The target is a WXG100 family type VII secretion target from Sutcliffiella.

Target sequence: MGTVSYARNQVSEIVSNRSSLTRVIDQLNSFKTTLNSGWQAKEIDYVNIAIDNINKEITRITNELESIENAIMTAAYEIEREEREARERAEREARERAEREKAANK

Starting binder: EELSKEQREELLEEAGQIWHELYDIIEDEDPDDEVYEVITDAIVVLSIVSSLVRAMESEEESE

The two are predicted to dock like this:
Amino acid sequence: MGTVSYARNQVSEIVSNRSSLTRVIDQLNSFKTTLNSGWQAKEIDYVNIAIDNINKEITRITNELESIENAIMTAAYEIEREEREARERAEREARERAEREKAANK
Amino acid sequence: EELSKEQREELLEEAGQIWHELYDIIEDEDPDDEVYEVITDAIVVLSIVSSLVRAMESEEESE
Repeated sequence: MGTVSYARNQVSEIVSNRSSLTRVIDQLNSFKTTLNSGWQAKEIDYVNIAIDNINKEITRITNELESIENAIMTAAYEIEREEREARERAEREARERAEREKAANK
Repeated sequence: EELSKEQREELLEEAGQIWHELYDIIEDEDPDDEVYEVITDAIVVLSIVSSLVRAMESEEESE
């Protein structure tokens, strides 16, 4: 399994977790709508504020997870590029040595 | 007074469904401390609302 394929698997798990958290935001917003459909009490103001704070924190967390996903993929592609360039350099050097040996034998 | 019996039952049912999903996240994903804390806060809020709904029902039955 290559570096990019391994990174995609890690990112896939993070995406799944982020999706679960986004679903919680949707459910809490629906719950808040039901809660406020006719119930007017001081205690509900505290609940509304608490729900809003929870959704704000979940949003911050999901944004951080997305940044981590992007960073993982960027690093994986960069590692594979560096490995390819190192291999190509080694192959070029090997060809140059072989040509020198041929010239020396003649 | 402002919520019908049907609306109260809907609210408690919705809270229960969300509680179930929140516990599933904890059990299935084993979240880190930051995610766990926010999930726990949501559970507490749902519990508070459920208690308020049950208190309202109790007052109406006394009438």

All structures and binding outcomes here are computed predictions, with no measured affinities behind them.

## Round 1: Ile25

Problem: Ile25, in the binder's first helix, packs against target Ser20. What happens on changing Ile25 to Ser?

Solution: The variant is predicted to bind far worse, and the starting design remains the parent. Ser25 only grazes target Arg23, and neighboring contacts with target Asn17 and Ile61 disappear, though one with Leu28 forms. A small polar side chain probably cannot fill the space isoleucine occupies.

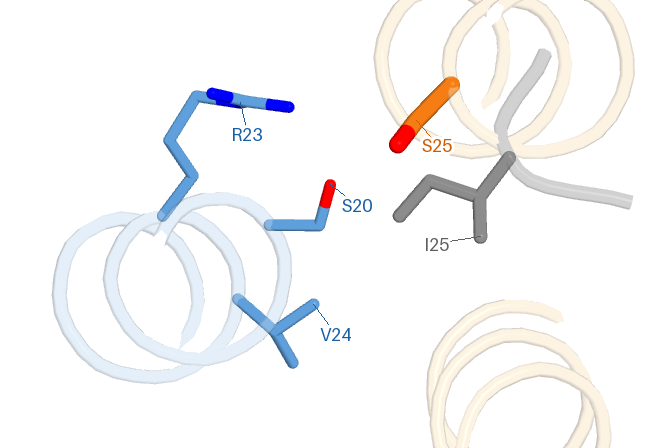
Ile25 to Ser near target Ser20, Arg23 and Val24, with the old side chain gray, the new one orange and target residues blue. Dashes in these pictures mark polar contacts in a single prediction; the description keeps to bonds found in a majority of the models.

## Round 2: Glu34

Problem: Binder Glu34, in the second helix, forms a salt bridge with target Arg60 and rests on Ile61, close to the like charges of Glu57 and Glu64. How does Glu34 to Gln fare?

Solution: It is predicted to weaken binding and is dropped. Gln34 keeps only the Ile61 contact. Removing the charge eliminates both an attraction and possible repulsions, so the contacts alone do not explain the decline.

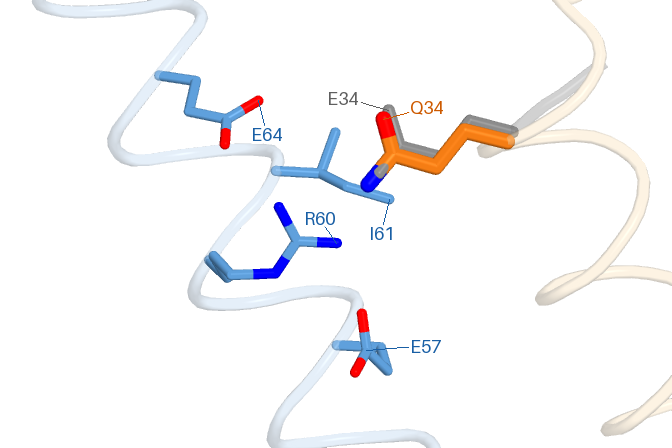
Glu34 to Gln beside target Glu57, Arg60, Ile61 and Glu64.

## Round 3: Glu14

Problem: From the first helix, binder Glu14 hydrogen-bonds to target Ser30, Thr34 and the backbone of Phe31, and also packs on Phe31. What does Glu14 to Ser do?

Solution: The result is a much poorer predicted binder, so the parent stays. Ser14 hardly reaches Phe31 and makes none of those hydrogen bonds. Serine is polar too, but is probably too short to span the gap.

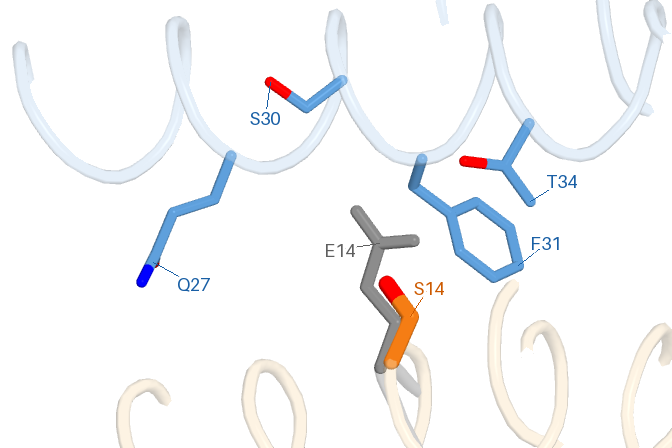
Glu14 to Ser with target Gln27, Ser30, Phe31 and Thr34.

## Round 4: Leu52

Problem: Binder Leu52, in the second helix, lies against Trp39 in a target loop. What follows from Leu52 to Met?

Solution: The change is predicted to strengthen binding, and this design becomes the parent. Met52 keeps the Trp39 contact and also reaches target Glu43. Its longer, flexible side chain likely covers more surface while remaining a good nonpolar partner for the aromatic ring.

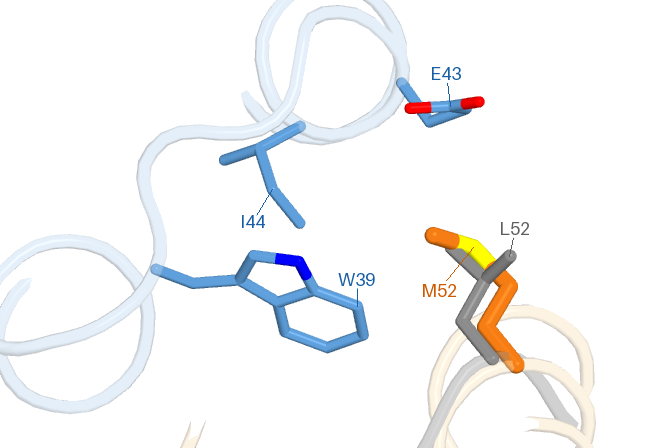
Leu52 to Met with target Trp39, Glu43 and Ile44.

## Round 5: Val45

Problem: Binder Val45, midway along the second helix, touches target Ile51. What is the effect of Val45 to Lys?

Solution: It is predicted to destabilize the complex greatly and is discarded. Lys45 lies against target Ile54 instead. Contacts shift across the interface, with some gained but binder Glu14 losing its hydrogen bond to target Ser30. A long, charged side chain probably fits badly among the target's isoleucines and displaces the binder.

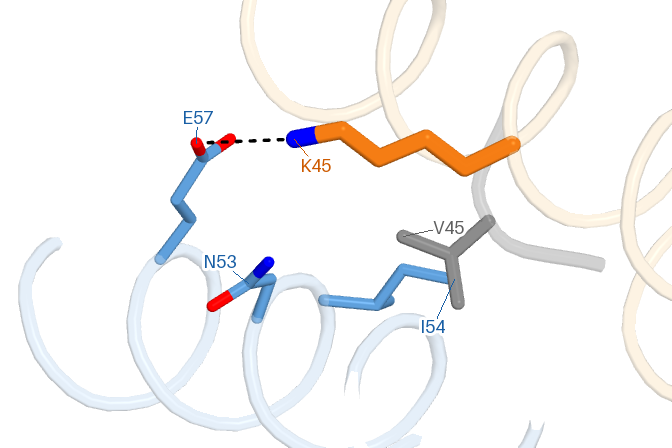
Val45 to Lys near target Asn53, Ile54 and Glu57, with the old binder laid onto the new pose.

## Round 6: Glu21

Problem: Binder Glu21, in the first helix, makes a salt bridge to target Arg23 and a hydrogen bond to Gln27. How does Glu21 to Thr compare?

Solution: The variant is predicted to bind about as well, and the parent is retained. Thr21 hydrogen-bonds to Gln27 and packs against it, but has no salt bridge. Elsewhere, a contact with target Leu28 appears and two with Phe31 go. The charge pair seems dispensable, perhaps because water competes for it.

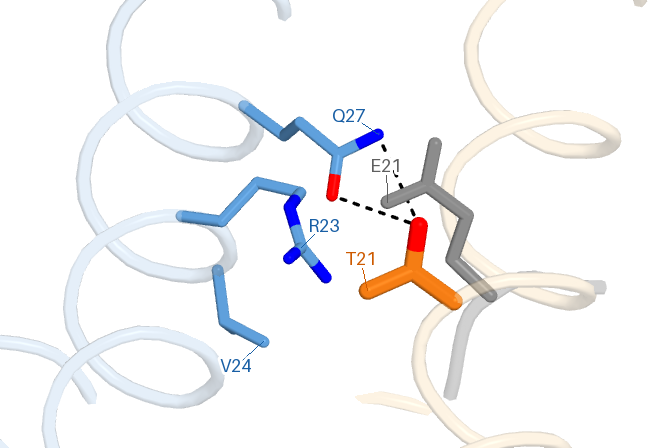
Glu21 to Thr beside target Arg23, Val24 and Gln27.

## Round 7: Met56

Problem: Late in the second helix, binder Met56 contacts target Trp39. Does Met56 to Ile make a difference?

Solution: It is predicted to be tolerated, with no clear gain, and is not kept. Ile56 also sits against Trp39, suggesting that nonpolar character matters more here than exact shape.

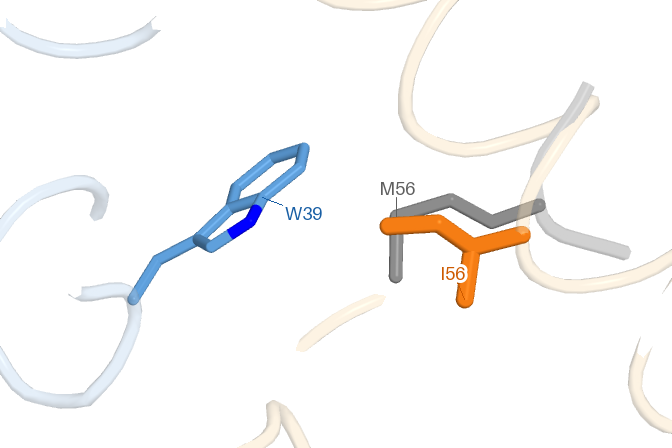
Met56 to Ile against target Trp39.

## Round 8: Gln7

Problem: Binder Gln7, early in the first helix, only brushes target Ser37 and Gly38. What comes of Gln7 to Thr?

Solution: This design is predicted to bind worse and is set aside. Thr7 makes faint contact with target Thr34. Binder Glu14 loses its hydrogen bonds to target Ser30 and the Phe31 backbone, while binder Ile18 gains a contact with target Leu28. The effect may be indirect, since threonine's branched side chain suits helices less well than glutamine's.

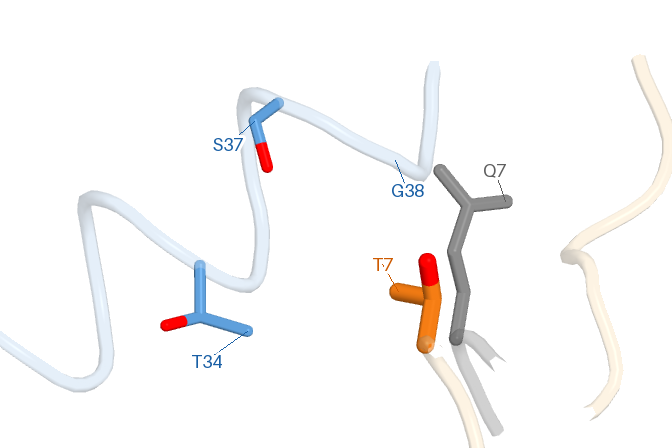
Gln7 to Thr near target Thr34, Ser37 and Gly38.

## Round 9: Leu22

Problem: Binder Leu22, in the first helix, packs against target Val24. How does the complex respond to Leu22 to Arg?

Solution: The change is predicted to be severely damaging, and the parent stands. The variant cannot be placed reliably on the target, so its contacts are unknown. A plausible cause is the cost of forcing a large, charged group into a hydrophobic spot.

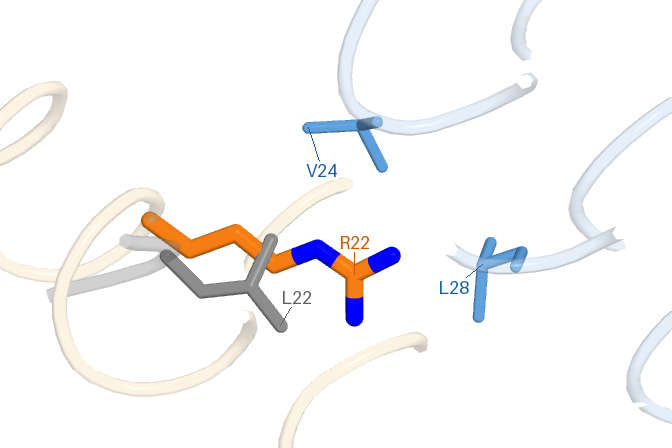
Leu22 to Arg with target Val24 and Leu28.

## Round 10: Leu46

Problem: From the second helix, binder Leu46 meets target Phe31. What does Leu46 to Met bring?

Solution: Predicted binding is essentially unchanged, so leucine stays. Met46 touches the same ring and gains no new partner. The two similarly sized nonpolar side chains apparently do the same job.

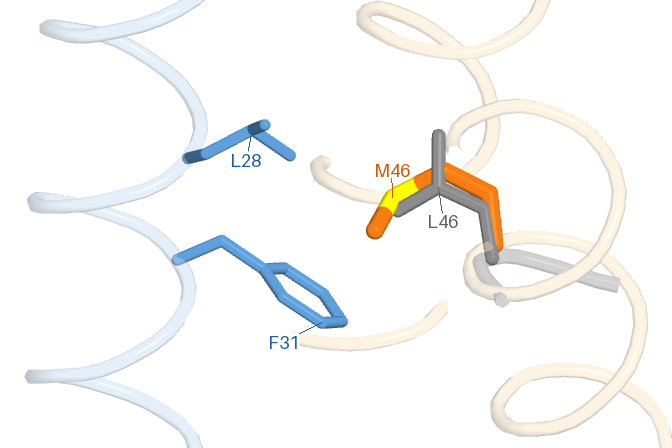
Leu46 to Met beside target Leu28 and Phe31.

## Round 11: Leu3

Problem: Leu3, in the loop before the binder's first helix, rests on target Gly38 and Trp39. What happens with Leu3 to Pro?

Solution: The variant is a better predicted binder and takes over as parent, carrying both Pro3 and Met52. Pro3 keeps only the Trp39 contact, but binder Glu1 gains a backbone-to-backbone hydrogen bond with target Gln40, and binder Val49 reaches target Leu35. Proline restricts backbone motion, which may hold the binder's end in position along the target loop.

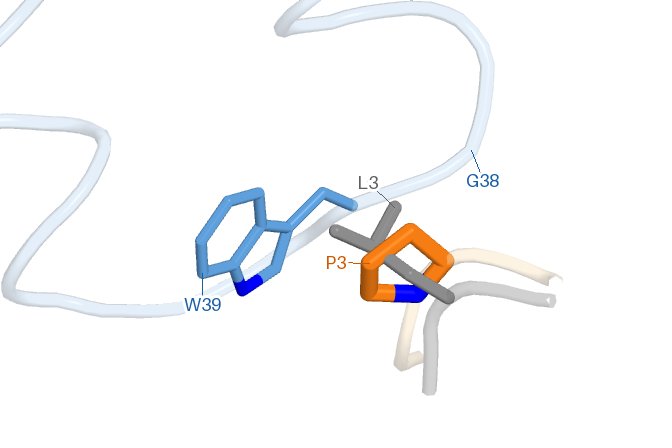
Leu3 to Pro with target Gly38 and Trp39.

## Round 12: Glu1

Problem: Glu1, at the tip of that binder loop, touches target Gly38 and shares a backbone hydrogen bond with Gln40. What does Glu1 to Met do?

Solution: It is predicted to be neutral and is not carried forward. Met1 makes both of the same contacts. The hydrogen bond uses main-chain atoms, which likely explains why the side chain matters little.

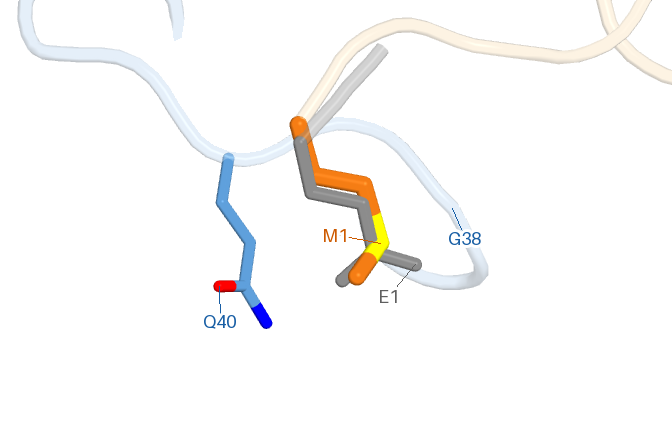
Glu1 to Met near target Gly38 and Gln40.

## Round 13: Glu21

Problem: Binder Glu21 still pairs with target Arg23 and hydrogen-bonds to Gln27. How does Glu21 to Gln fare?

Solution: The two designs are comparable predicted binders, and the parent remains. Gln21 gives up the salt bridge but keeps the bond to Gln27. As with threonine, a neutral polar group appears sufficient.

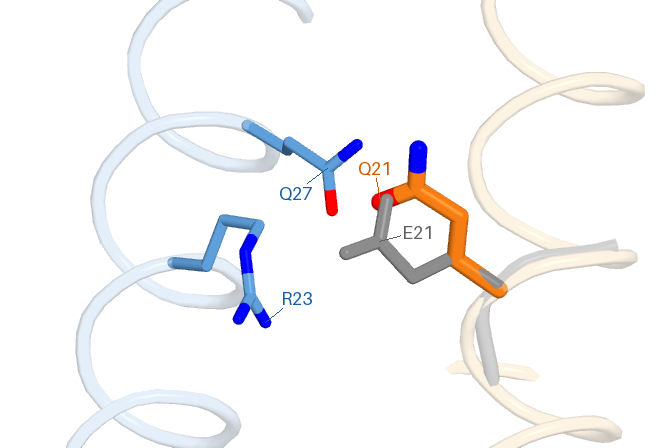
Glu21 to Gln beside target Arg23 and Gln27.

## Round 14: Met56

Problem: Binder Met56 continues to lie on target Trp39. What is the effect of Met56 to Leu?

Solution: The change is predicted to be tolerated without benefit, so methionine stays. Leu56 preserves the Trp39 contact. Three nonpolar side chains now perform alike here, implying a loose requirement for shape.

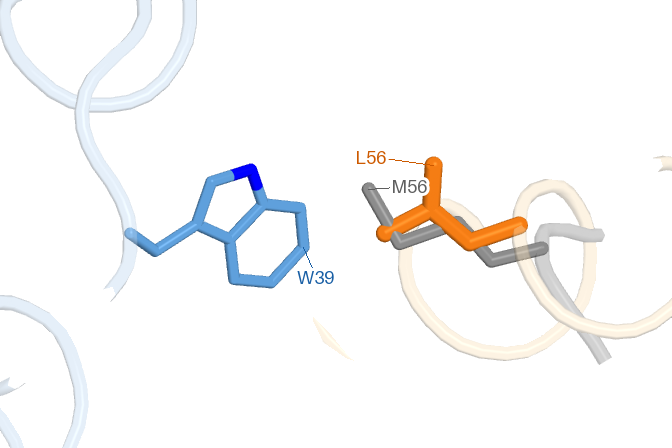
Met56 to Leu against target Trp39.

## Round 15: Ile18

Problem: Binder Ile18, in the middle of the first helix, packs against target Gln27 and Phe31. What follows from Ile18 to Thr?

Solution: It is predicted to destabilize the complex and is dropped. Thr18 hydrogen-bonds to Gln27 but no longer touches Phe31. Other contacts rearrange, including loss of the salt bridge to target Arg23. The new hydrogen bond probably cannot repay the lost hydrophobic cover on the ring.

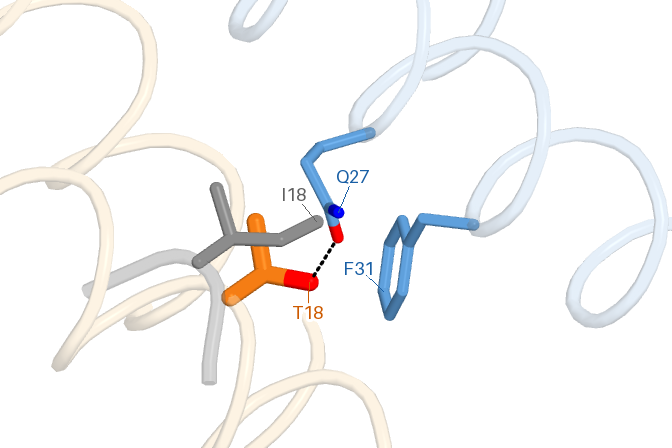
Ile18 to Thr with target Gln27 and Phe31.

## Round 16: Glu21

Problem: In the parent containing Pro3, binder Glu21 engages target Arg23 and Gln27. How does Glu21 to Thr behave in this setting?

Solution: Again it is predicted to bind about equally well and is not adopted. Thr21 keeps the hydrogen bond to Gln27. The shifts around target Leu28 and Phe31 recur, and a contact with target Leu21 is lost. The repeat supports the inference that the salt bridge is optional.

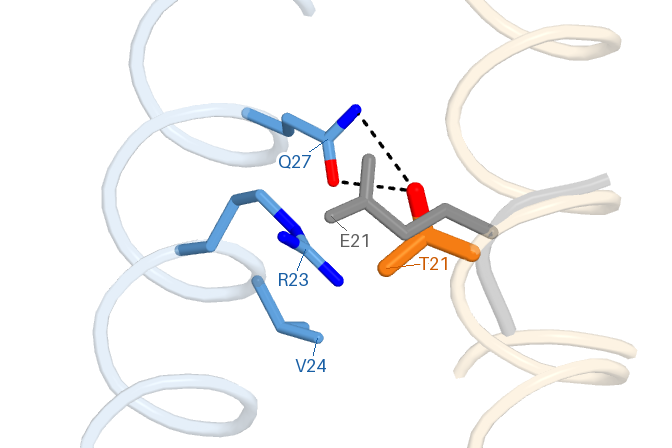
Glu21 to Thr near target Arg23, Val24 and Gln27.

## Round 17: Glu1

Problem: Binder Glu1 contacts target Gly38 and the backbone of Gln40. Does reversing its charge, Glu1 to Lys, matter?

Solution: Predicted binding hardly moves, and the parent is kept. Lys1 retains both contacts and adds packing against Gln40. Acidic, nonpolar and basic residues all serve, consistent with an interaction that rests on the backbone.

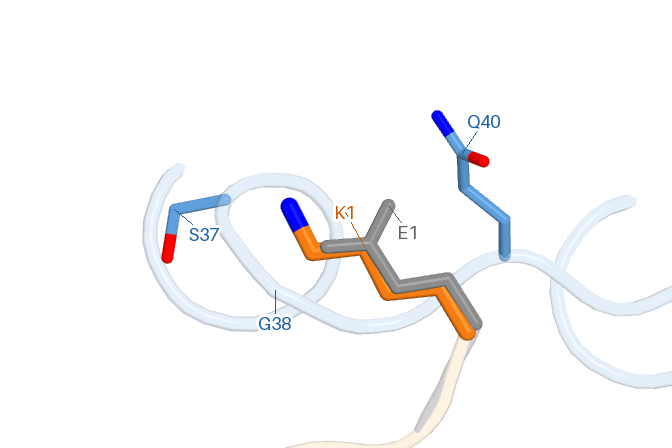
Glu1 to Lys with target Ser37, Gly38 and Gln40.

## Round 18: Glu34

Problem: Binder Glu34 still bridges to target Arg60 and touches Ile61, near Glu57 and Glu64. What comes of Glu34 to Leu?

Solution: It is predicted to be tolerated, leaving the parent in place. Leu34 just skims Ile61 and makes no salt bridge, so that bridge seems inessential. The contacts do not explain why glutamine, tried in an earlier parent, fares worse.

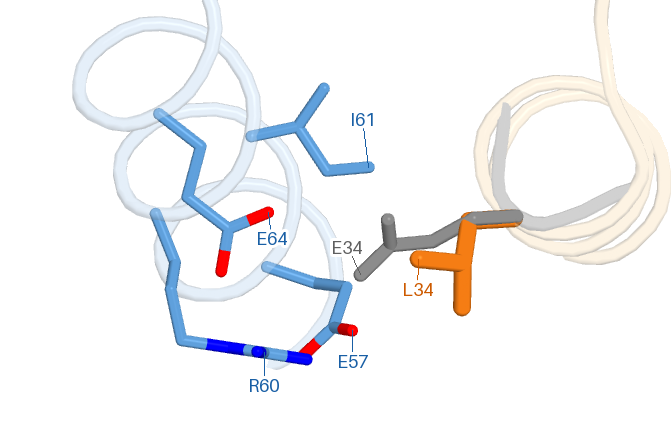
Glu34 to Leu beside target Glu57, Arg60, Ile61 and Glu64.

## What the predictions favor

The best design combines Leu52 to Met with Leu3 to Pro. It is predicted to bind far better than the start, with a confidently modelled interface.

Final binder: EEPSKEQREELLEEAGQIWHELYDIIEDEDPDDEVYEVITDAIVVLSIVSSMVRAMESEEESE

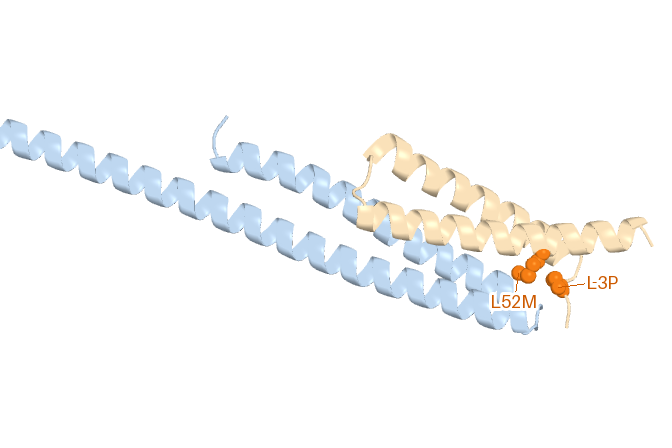
The whole final complex, with the target pale blue, the binder pale orange and the side chains that differ from the start as orange spheres.

The predictions favor nonpolar side chains along both binder helices: Ile18 against target Phe31, Leu22 against Val24, Ile25 against Ser20 and Val45 against Ile51. Binder Leu11 and Val49 also pack around target Phe31 and Leu35, though neither is tested. Binder position 14 appears to need a polar side chain long enough to reach target Ser30 and Thr34, as glutamate does.

Around target Trp39, the favored binder residues are proline at 3, methionine at 52 and methionine, isoleucine or leucine at 56. Binder position 46 accepts leucine or methionine, position 1 is permissive, and position 21 works with each hydrogen-bonding partner tried for target Gln27.

The changes to avoid in the binder, according to these predictions, are positive charges at 22 and 45, small polar residues at 14, 18 and 25, threonine at 7 and glutamine at 34.